Sequential substitutions in a minibinder directed at an Actinomycetaceae 1-acyl-sn-glycerol-3-phosphate acyltransferase

The target is 1-acyl-sn-glycerol-3-phosphate acyltransferase from Actinomycetaceae, an enzyme family that makes phosphatidic acid by adding an acyl chain to lysophosphatidic acid; the sequence shown may be one domain of the protein. All structures here are modelled and all binding effects are predicted, so any of them could be wrong.

Target sequence: MGLRKVLAQTVMHLSRWTFAPEFPLPDRCLVIGAPHTSNWDGFYMVMAMWAVERPVSFLVKKNLTDVPVIGSFVKAIGGIPVDREHPGHLVEHIISLAESKEHFVLVITPKGTRSLRPYWKSGFYRIAMEADLPIIPGFIDGAKRRYGWGEPMRLTGNRRNDMDKIRDFYSGLVGIRPENTSVPRLRHEDPED

The site is largely nonpolar and mostly helical. One part is the target's N-terminal helix, with Leu3, Val6, Leu7, Val11 and Leu14 alongside the more polar Arg4 and Thr10. The other is formed by Asn39, Trp40, Phe43, Val46, Met47 and Trp50, with Phe73 nearby. The binder is a 93-residue minibinder that meets this surface with its helices 1 and 2.

Starting design: NVIEEMKAFNEFIRRQFRRVVEVFLERLARGELTEKDRRDFKVIFQFLVIMGVIKYEEMKAKDPGKAGELERLLEELVRELDEMYEEAVREAQ

Computed backbone of the complex, before any changes:
């Protein structure tokens, strides 16, 4: 048993939060981290992945990886540096990584911030569709102090229908900071005529 | 309130790392310490220090007038984690 798993199990035992994954993670998947309302969401996400001993990838700002010592640590725990000035290249890069690996777990927080926002960023949707990855709805339930993930979902390409299913899953869930919880919504969910 | 919250966080982090150190040294004593264990031990130490910094910044943002006392609490945590880490690494040489 790796030391990372030892830490994760100890944190879970001593914390007042229950780790409750509802389904095993597929070998290749995209995990949605929502609702994202505090820095503790990231901490519990890392603990969850270390507890099931899955290599995890997540996106970090490139300037964070440029800080000495911190940059190598961030990469060591699965951080992928991103340059926000070239967002199209990022999505293509992530799709290429997903296609080249048998085991690929990418965690994305589509809200992008811990504060209240009207729309989720759509990058996760494009990545899942183009890389043919199932979506895993990761959850933090602040009311019940539970975290984990739910049943895998396959996106159909119908954004409204797909987002309706995602909204149904997150219905009634609140983050660690309930005032910052928002409804999952893309800016453009309806197809053009 | 931020002082008490920072103190409680620091105690939680110390307890987590103390347990990891115990397992690390138990494996050393049994001759079962692997290279992966050594790399993970360093990553865990760094992770917990960074969590301390993140908590400090969060508490400072909530009550900037307490920044000096919060900084002392962070420095104490980092020093305690560093001492446990360096002692364990020395024993594992």
């Amino acid at each position: 048993m790796g030391l990372r798993k030892v830490l994760a199990q100890t944190v879970m035992h001593l914390s007042r939060w229950t780790f409750a994954p509802e389904f095993p993670l597929p070998d290749r998947c995209l995990v949605i981290g929502a609702p994202h309302t505090s820095n503790w969401d990231g901490f519990y996400m890392v603990m969850a992945m270390w507890a099931v001993e899955r290599p995890v990838s997540f996106l970090v700002k490139k300037n964070l990886t440029d800080v000495p010592v911190i940059g190598s640590f961030v990469k060591a725990i699965g951080g992928i540096p991103v340059d926000r000035e070239h967002p199209g290249h990022l999505v293509e890069h992530i799709i290429s990584l997903a296609e080249s690996k048998e085991h690929f777990v990418l965690v994305i927080t589509p809200k992008g911030t811990r504060s209240l926002r009207p729309y989720w960023k759509s990058g996760f949707y494009r990545i899942a569709m183009e890389a043919d990855l199932p979506i895993i709805p990761g959850f933090i339930d602040g009311a019940k102090r539970r975290y984990g993930w739910g049943e895998p979902m396959r996106l159909t390409g119908n954004r409204r229908n797909d987002m309706d299913k995602i909204r149904d899953f997150y219905s009634g869930l609140v983050g660690i900071r309930p005032e910052n919880t928002s409804v999952p919504r893309l800016r453009h969910e309806d197809p053009e005529d | 309130n931020v002082i008490e919250e920072m103190k409680a966080f620091n105690e939680f982090i110390r307890r987590q790392f103390r347990r990891v150190v115990e397992v690390f040294l138990e494996r050393l004593a049994r001759g079962e310490l692997t290279e992966k264990d050594r790399r993970d031990f360093k990553v865990i130490f760094q992770f917990l220090v960074i969590m301390g910094v993140i908590k400090y910044e969060e508490m400072k943002a909530k009550d900037p007038g307490k920044a000096g006392e919060l900084e002392r609490l962070l420095e104490e945590l980092v020093r305690e984690l560093d001492e446990m880490y360096e002692e364990a690494v020395r024993e594992a040489q």

In the starting model, binder helix 1 runs along the target's N-terminal helix, with Phe12, Val20 and Val23 against its leucines and valines. On helix 2, Phe47 sits among Phe43, Val46, Met47, Trp50 and Phe73 of the target, while Asp40 forms a salt bridge with target Arg4. Each variant below is built from, and compared with, the best design so far.

The first variant, R15F/V20F, places two phenylalanines on binder helix 1. Predicted affinity decreases sharply, and the best design so far is unchanged. Arg15 had rested on target Leu14 and Val20 on target Leu7, whereas the variant's modelled placement is too uncertain to assign new contacts. Two added aromatic rings may be too bulky here, but the pair cannot be separated.

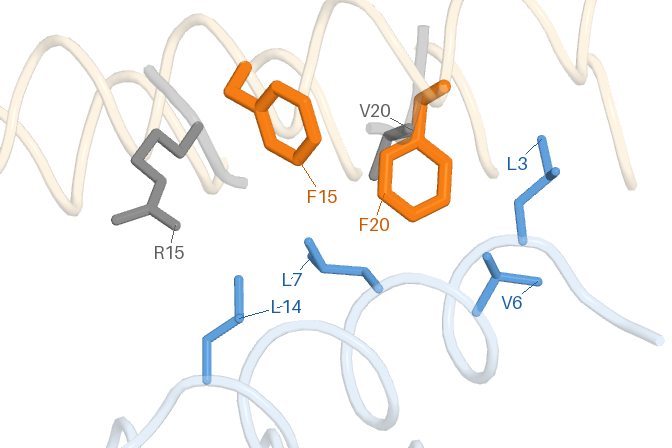
Close-up of R15F/V20F, with the old side chains in gray, the new ones in orange and target residues Leu3, Val6, Leu7 and Leu14 in blue. Each close-up shows one of several predicted models, with close polar atoms joined by dashes; the text follows the consensus of the predictions, so the two can differ.

In the variant D40M, the substitution falls on binder helix 2, at the residue paired with target Arg4. A large decrease in predicted affinity follows, and Asp40 is kept. Methionine has no charge, so it cannot replace the salt bridge with Arg4, which is a likely reason for the loss. The model gives no reliable placement for this variant either.

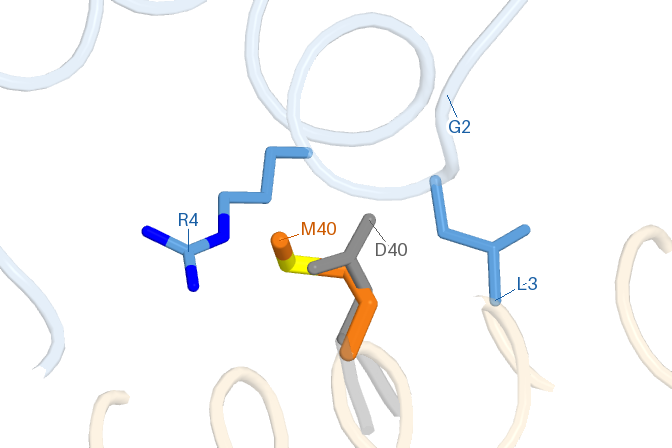
Close-up of D40M, laid onto the pose of the earlier design, with target residues Gly2, Leu3 and Arg4.

Next, F41L trades one nonpolar side chain for a smaller one on binder helix 2. Predicted affinity is essentially unchanged, so the substitution is not carried forward. Phe41 lies against target Leu3, and Leu41 makes only a marginal contact with it. Binder Val20, Phe24 and Asp40 now reach Leu3, while Asp37 loses it and Arg15 loses Leu14; these exchanges may roughly cancel.

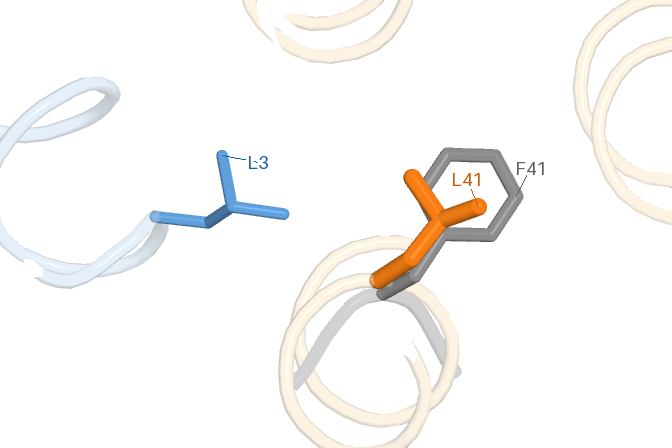
Close-up of F41L, with target residue Leu3.

The variant F24L makes the same kind of exchange on binder helix 1. Here predicted affinity decreases, and Phe24 stays. Both side chains sit at the edge of the interface, each just reaching target Leu3. Elsewhere, Gln16 loses its hydrogen bond to the backbone of target Val11 and Arg19 its contact with Thr10, while Val43 gains Arg4 and Trp50. The direct contacts at position 24 do not explain the decrease.

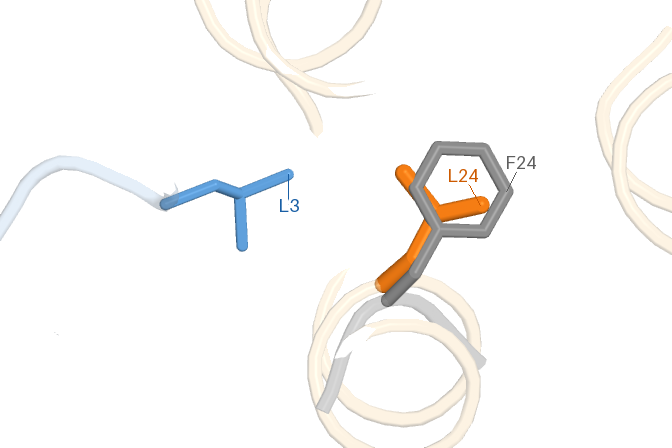
Close-up of F24L, with target residue Leu3.

Two substitutions are combined in I54T/M84E, one on binder helix 2 and one on helix 3. Predicted affinity increases, and this variant becomes the best design so far. Ile54 had contacted target Asn39; Thr54 contacts Trp40 instead. Position 84 has no lasting contact with the target before or after. Glu58 loses its salt bridge with target Arg177, and Lys62 is no longer close to that like-charged residue. The contacts do not settle which substitution matters, and no variant tests either alone.

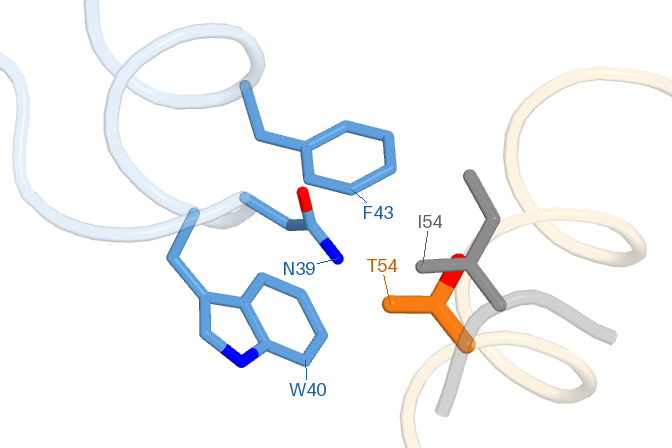
Close-up of I54T, with target residues Asn39, Trp40 and Phe43.

The variant Q46E/I50L changes two helix 2 residues that face target Phe73. Predicted affinity stays about level, and both original residues are retained. Glu46 keeps the contact with Phe73, and Leu50 keeps it too while adding Phe43. Val43 also gains Arg4 and Trp50, and Leu48 gains Leu7. These extra contacts bring no predicted benefit, and the contacts alone do not say why.

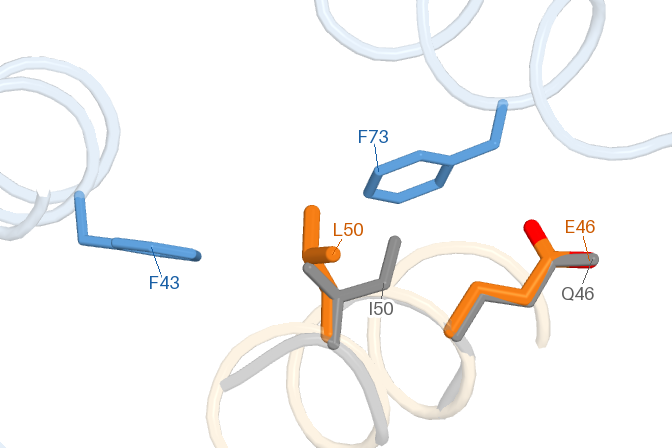
Close-up of Q46E/I50L, with target residues Phe43 and Phe73.

With M6Q, a polar side chain replaces a nonpolar one near the start of binder helix 1. There is no meaningful change in predicted affinity, and Met6 remains. Neither residue holds a lasting contact with the target, which fits the flat result. Small shifts occur elsewhere: Val43 gains Arg4 and Arg15 loses Leu14.

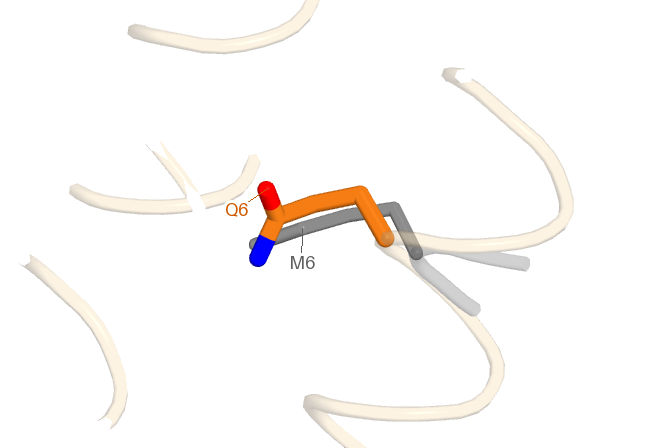
Close-up of M6Q, where no target residue is close enough to be drawn.

F47V shortens the side chain at the center of the binder's helix 2 contacts. Predicted affinity falls by a large margin, and Phe47 is kept. Phenylalanine touches Phe43, Val46, Met47, Trp50 and Phe73 of the target; valine retains only Phe73. The smaller side chain probably leaves much of this nonpolar pocket unfilled.

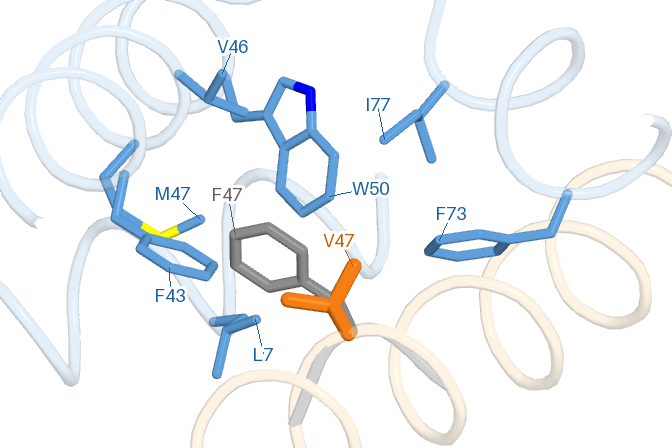
Close-up of F47V, with target residues Leu7, Phe43, Val46, Met47, Trp50, Phe73 and Ile77.

In D40E, the acidic residue facing target Arg4 remains acidic but becomes longer. The result is a sharp decrease in predicted affinity, and the substitution is dropped. Glu40 still contacts Arg4 and forms hydrogen bonds to the backbone of Leu3 and Arg4, yet the salt bridge is absent from the model. The extra length may suit this position poorly.

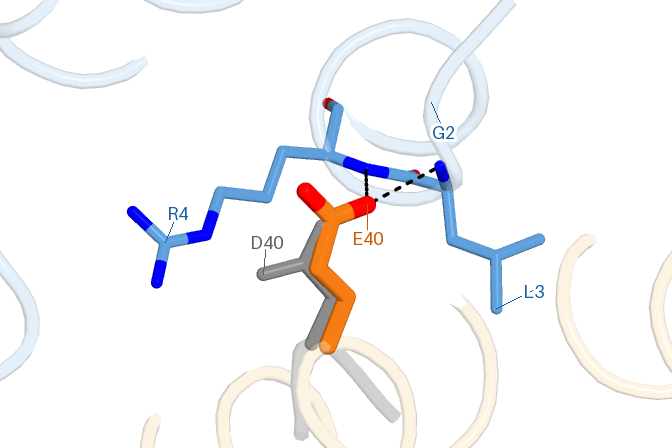
Close-up of D40E, with target residues Gly2, Leu3 and Arg4.

The variant V20I/D40E repeats that substitution and enlarges Val20 on binder helix 1. Again predicted affinity decreases strongly, leaving the best design so far in place. Ile20 keeps target Leu7 and adds Val6, and this time Glu40 does form the salt bridge with Arg4. However, Gln16 loses Thr10 and its hydrogen bond to the Val11 backbone, and Arg15 loses Leu14. Restoring the salt bridge is evidently not enough in the model, and the effect of V20I cannot be isolated.

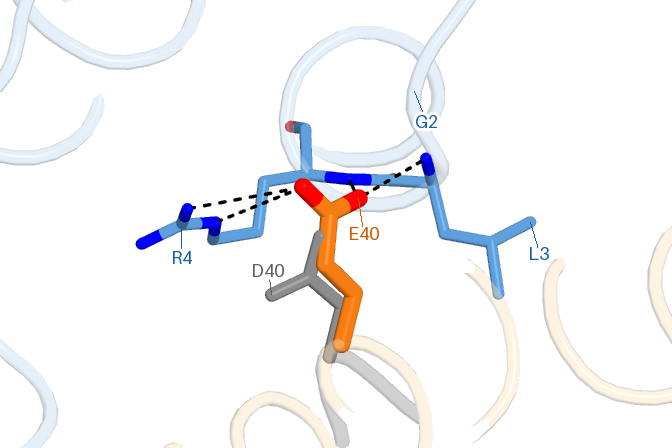
Close-up of D40E in the variant V20I/D40E, with target residues Gly2, Leu3 and Arg4.

E58Q removes a negative charge from binder helix 2. Predicted affinity decreases, and Glu58 is retained. In the best design so far, Glu58 hydrogen-bonds to target Trp40, and Gln58 does the same. Since the listed contact survives, the missing charge is a possible cause, though not one the contacts demonstrate.

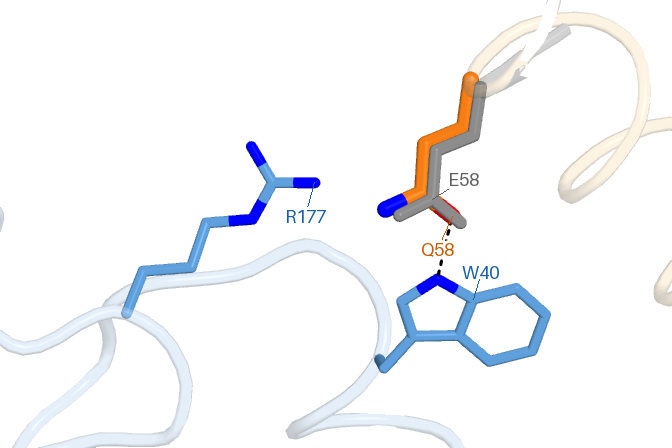
Close-up of E58Q, with target residues Trp40 and Arg177.

The next variant, F47A/E58K, revisits two helix 2 positions together. A large drop in predicted affinity results, and neither substitution is adopted. The modelled placement is unreliable, so no new contacts can be read. Alanine is even smaller than valine at position 47 and would fill the pocket less, which may account for much of the drop; the share due to E58K is unknown.

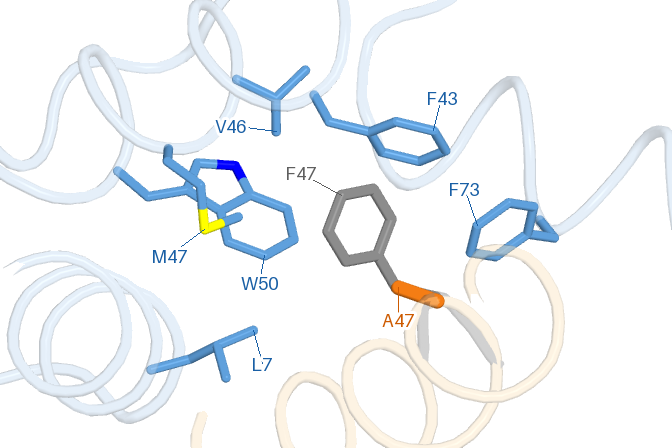
Close-up of F47A, laid onto the pose of the earlier design, with target residues Leu7, Phe43, Val46, Met47, Trp50 and Phe73.

F9L alters the residue on binder helix 1 that rests on target Trp40. Predicted affinity decreases, and Phe9 stays in the design. Leu9 still touches Trp40, but it lacks an aromatic ring to set against the indole, a plausible reason for the loss. Gln16 also loses Thr10 and Val23 loses Val6, while Asp40 gains Leu3 and Val43 gains Arg4 and Trp50.

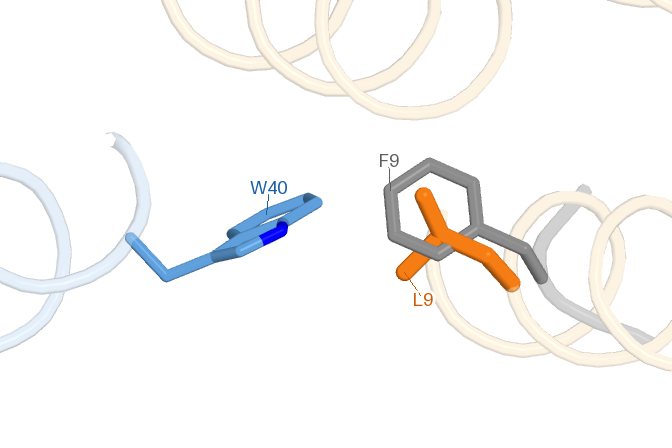
Close-up of F9L, with target residue Trp40.

Q16T puts a shorter polar side chain on binder helix 1, facing the target's N-terminal helix. Predicted affinity increases, and the variant becomes the best design so far. Gln16 contacts Thr10 and Val11 and hydrogen-bonds to the Val11 backbone; Thr16 keeps only Thr10. Meanwhile Phe12 gains Ser15 and Leu48 gains Leu7. The smaller residue may let neighboring side chains settle closer, although the contacts do not prove it.

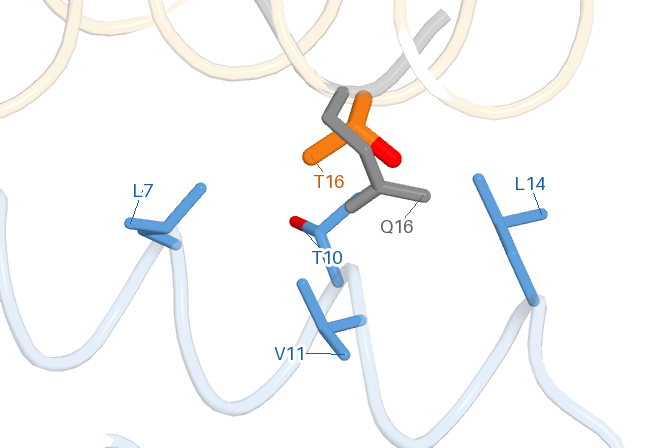
Close-up of Q16T, with target residues Leu7, Thr10, Val11 and Leu14.

F24Q returns to the edge position on binder helix 1, now with a polar side chain. Predicted affinity holds steady, and Phe24 is retained. Like phenylalanine, glutamine only grazes target Leu3, consistent with a position that contributes little directly.

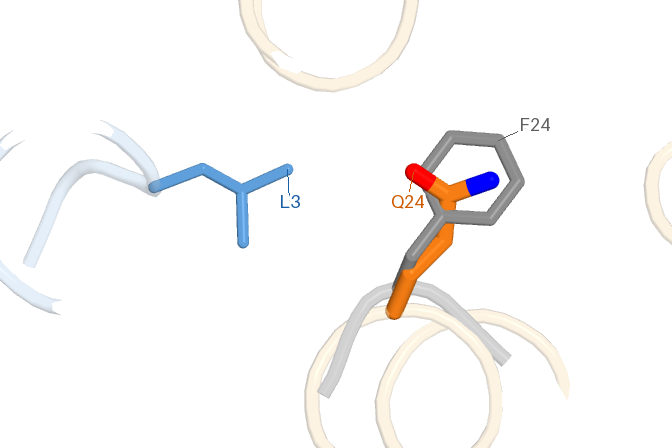
Close-up of F24Q, with target residue Leu3.

The overall best design therefore carries I54T, M84E and Q16T, and its predicted affinity is much higher than that of the starting design.

Final design: NVIEEMKAFNEFIRRTFRRVVEVFLERLARGELTEKDRRDFKVIFQFLVIMGVTKYEEMKAKDPGKAGELERLLEELVRELDEEYEEAVREAQ

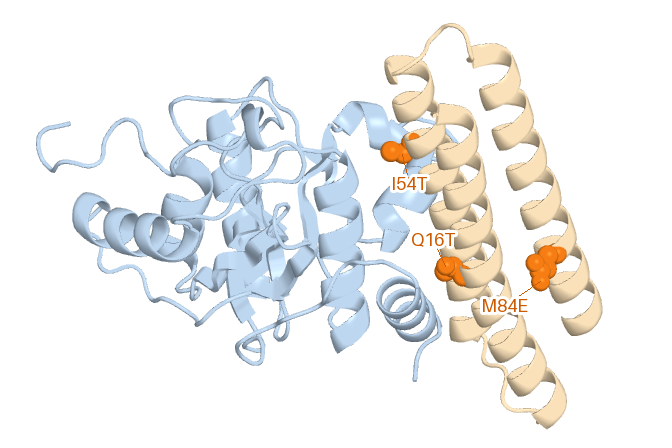
The whole final complex, with the target in pale blue, the binder in pale orange and the side chains that differ from the start as orange spheres.

Taken together, the predictions favor a binder that fills the nonpolar site and places charge sparingly. Position 47 carries much of the interface and needs a large aromatic side chain; valine does poorly, and alanine does too in a paired variant. Position 9 favors phenylalanine over leucine against Trp40. Position 40 favors aspartate opposite Arg4: neither an uncharged methionine nor the longer glutamate substitutes well. Glutamate is preferred to glutamine at position 58, beside Trp40. A short threonine suits position 16, even at the cost of a hydrogen bond. Threonine at 54 is favored only together with M84E, so its own value remains open. Adding bulk at 15 and 20 together is best avoided, though the blame cannot be divided. Positions 6 and 41 tolerate the changes tried, as does the pair 46 and 50, while position 24 accepts glutamine but not leucine, for reasons the contacts leave unclear.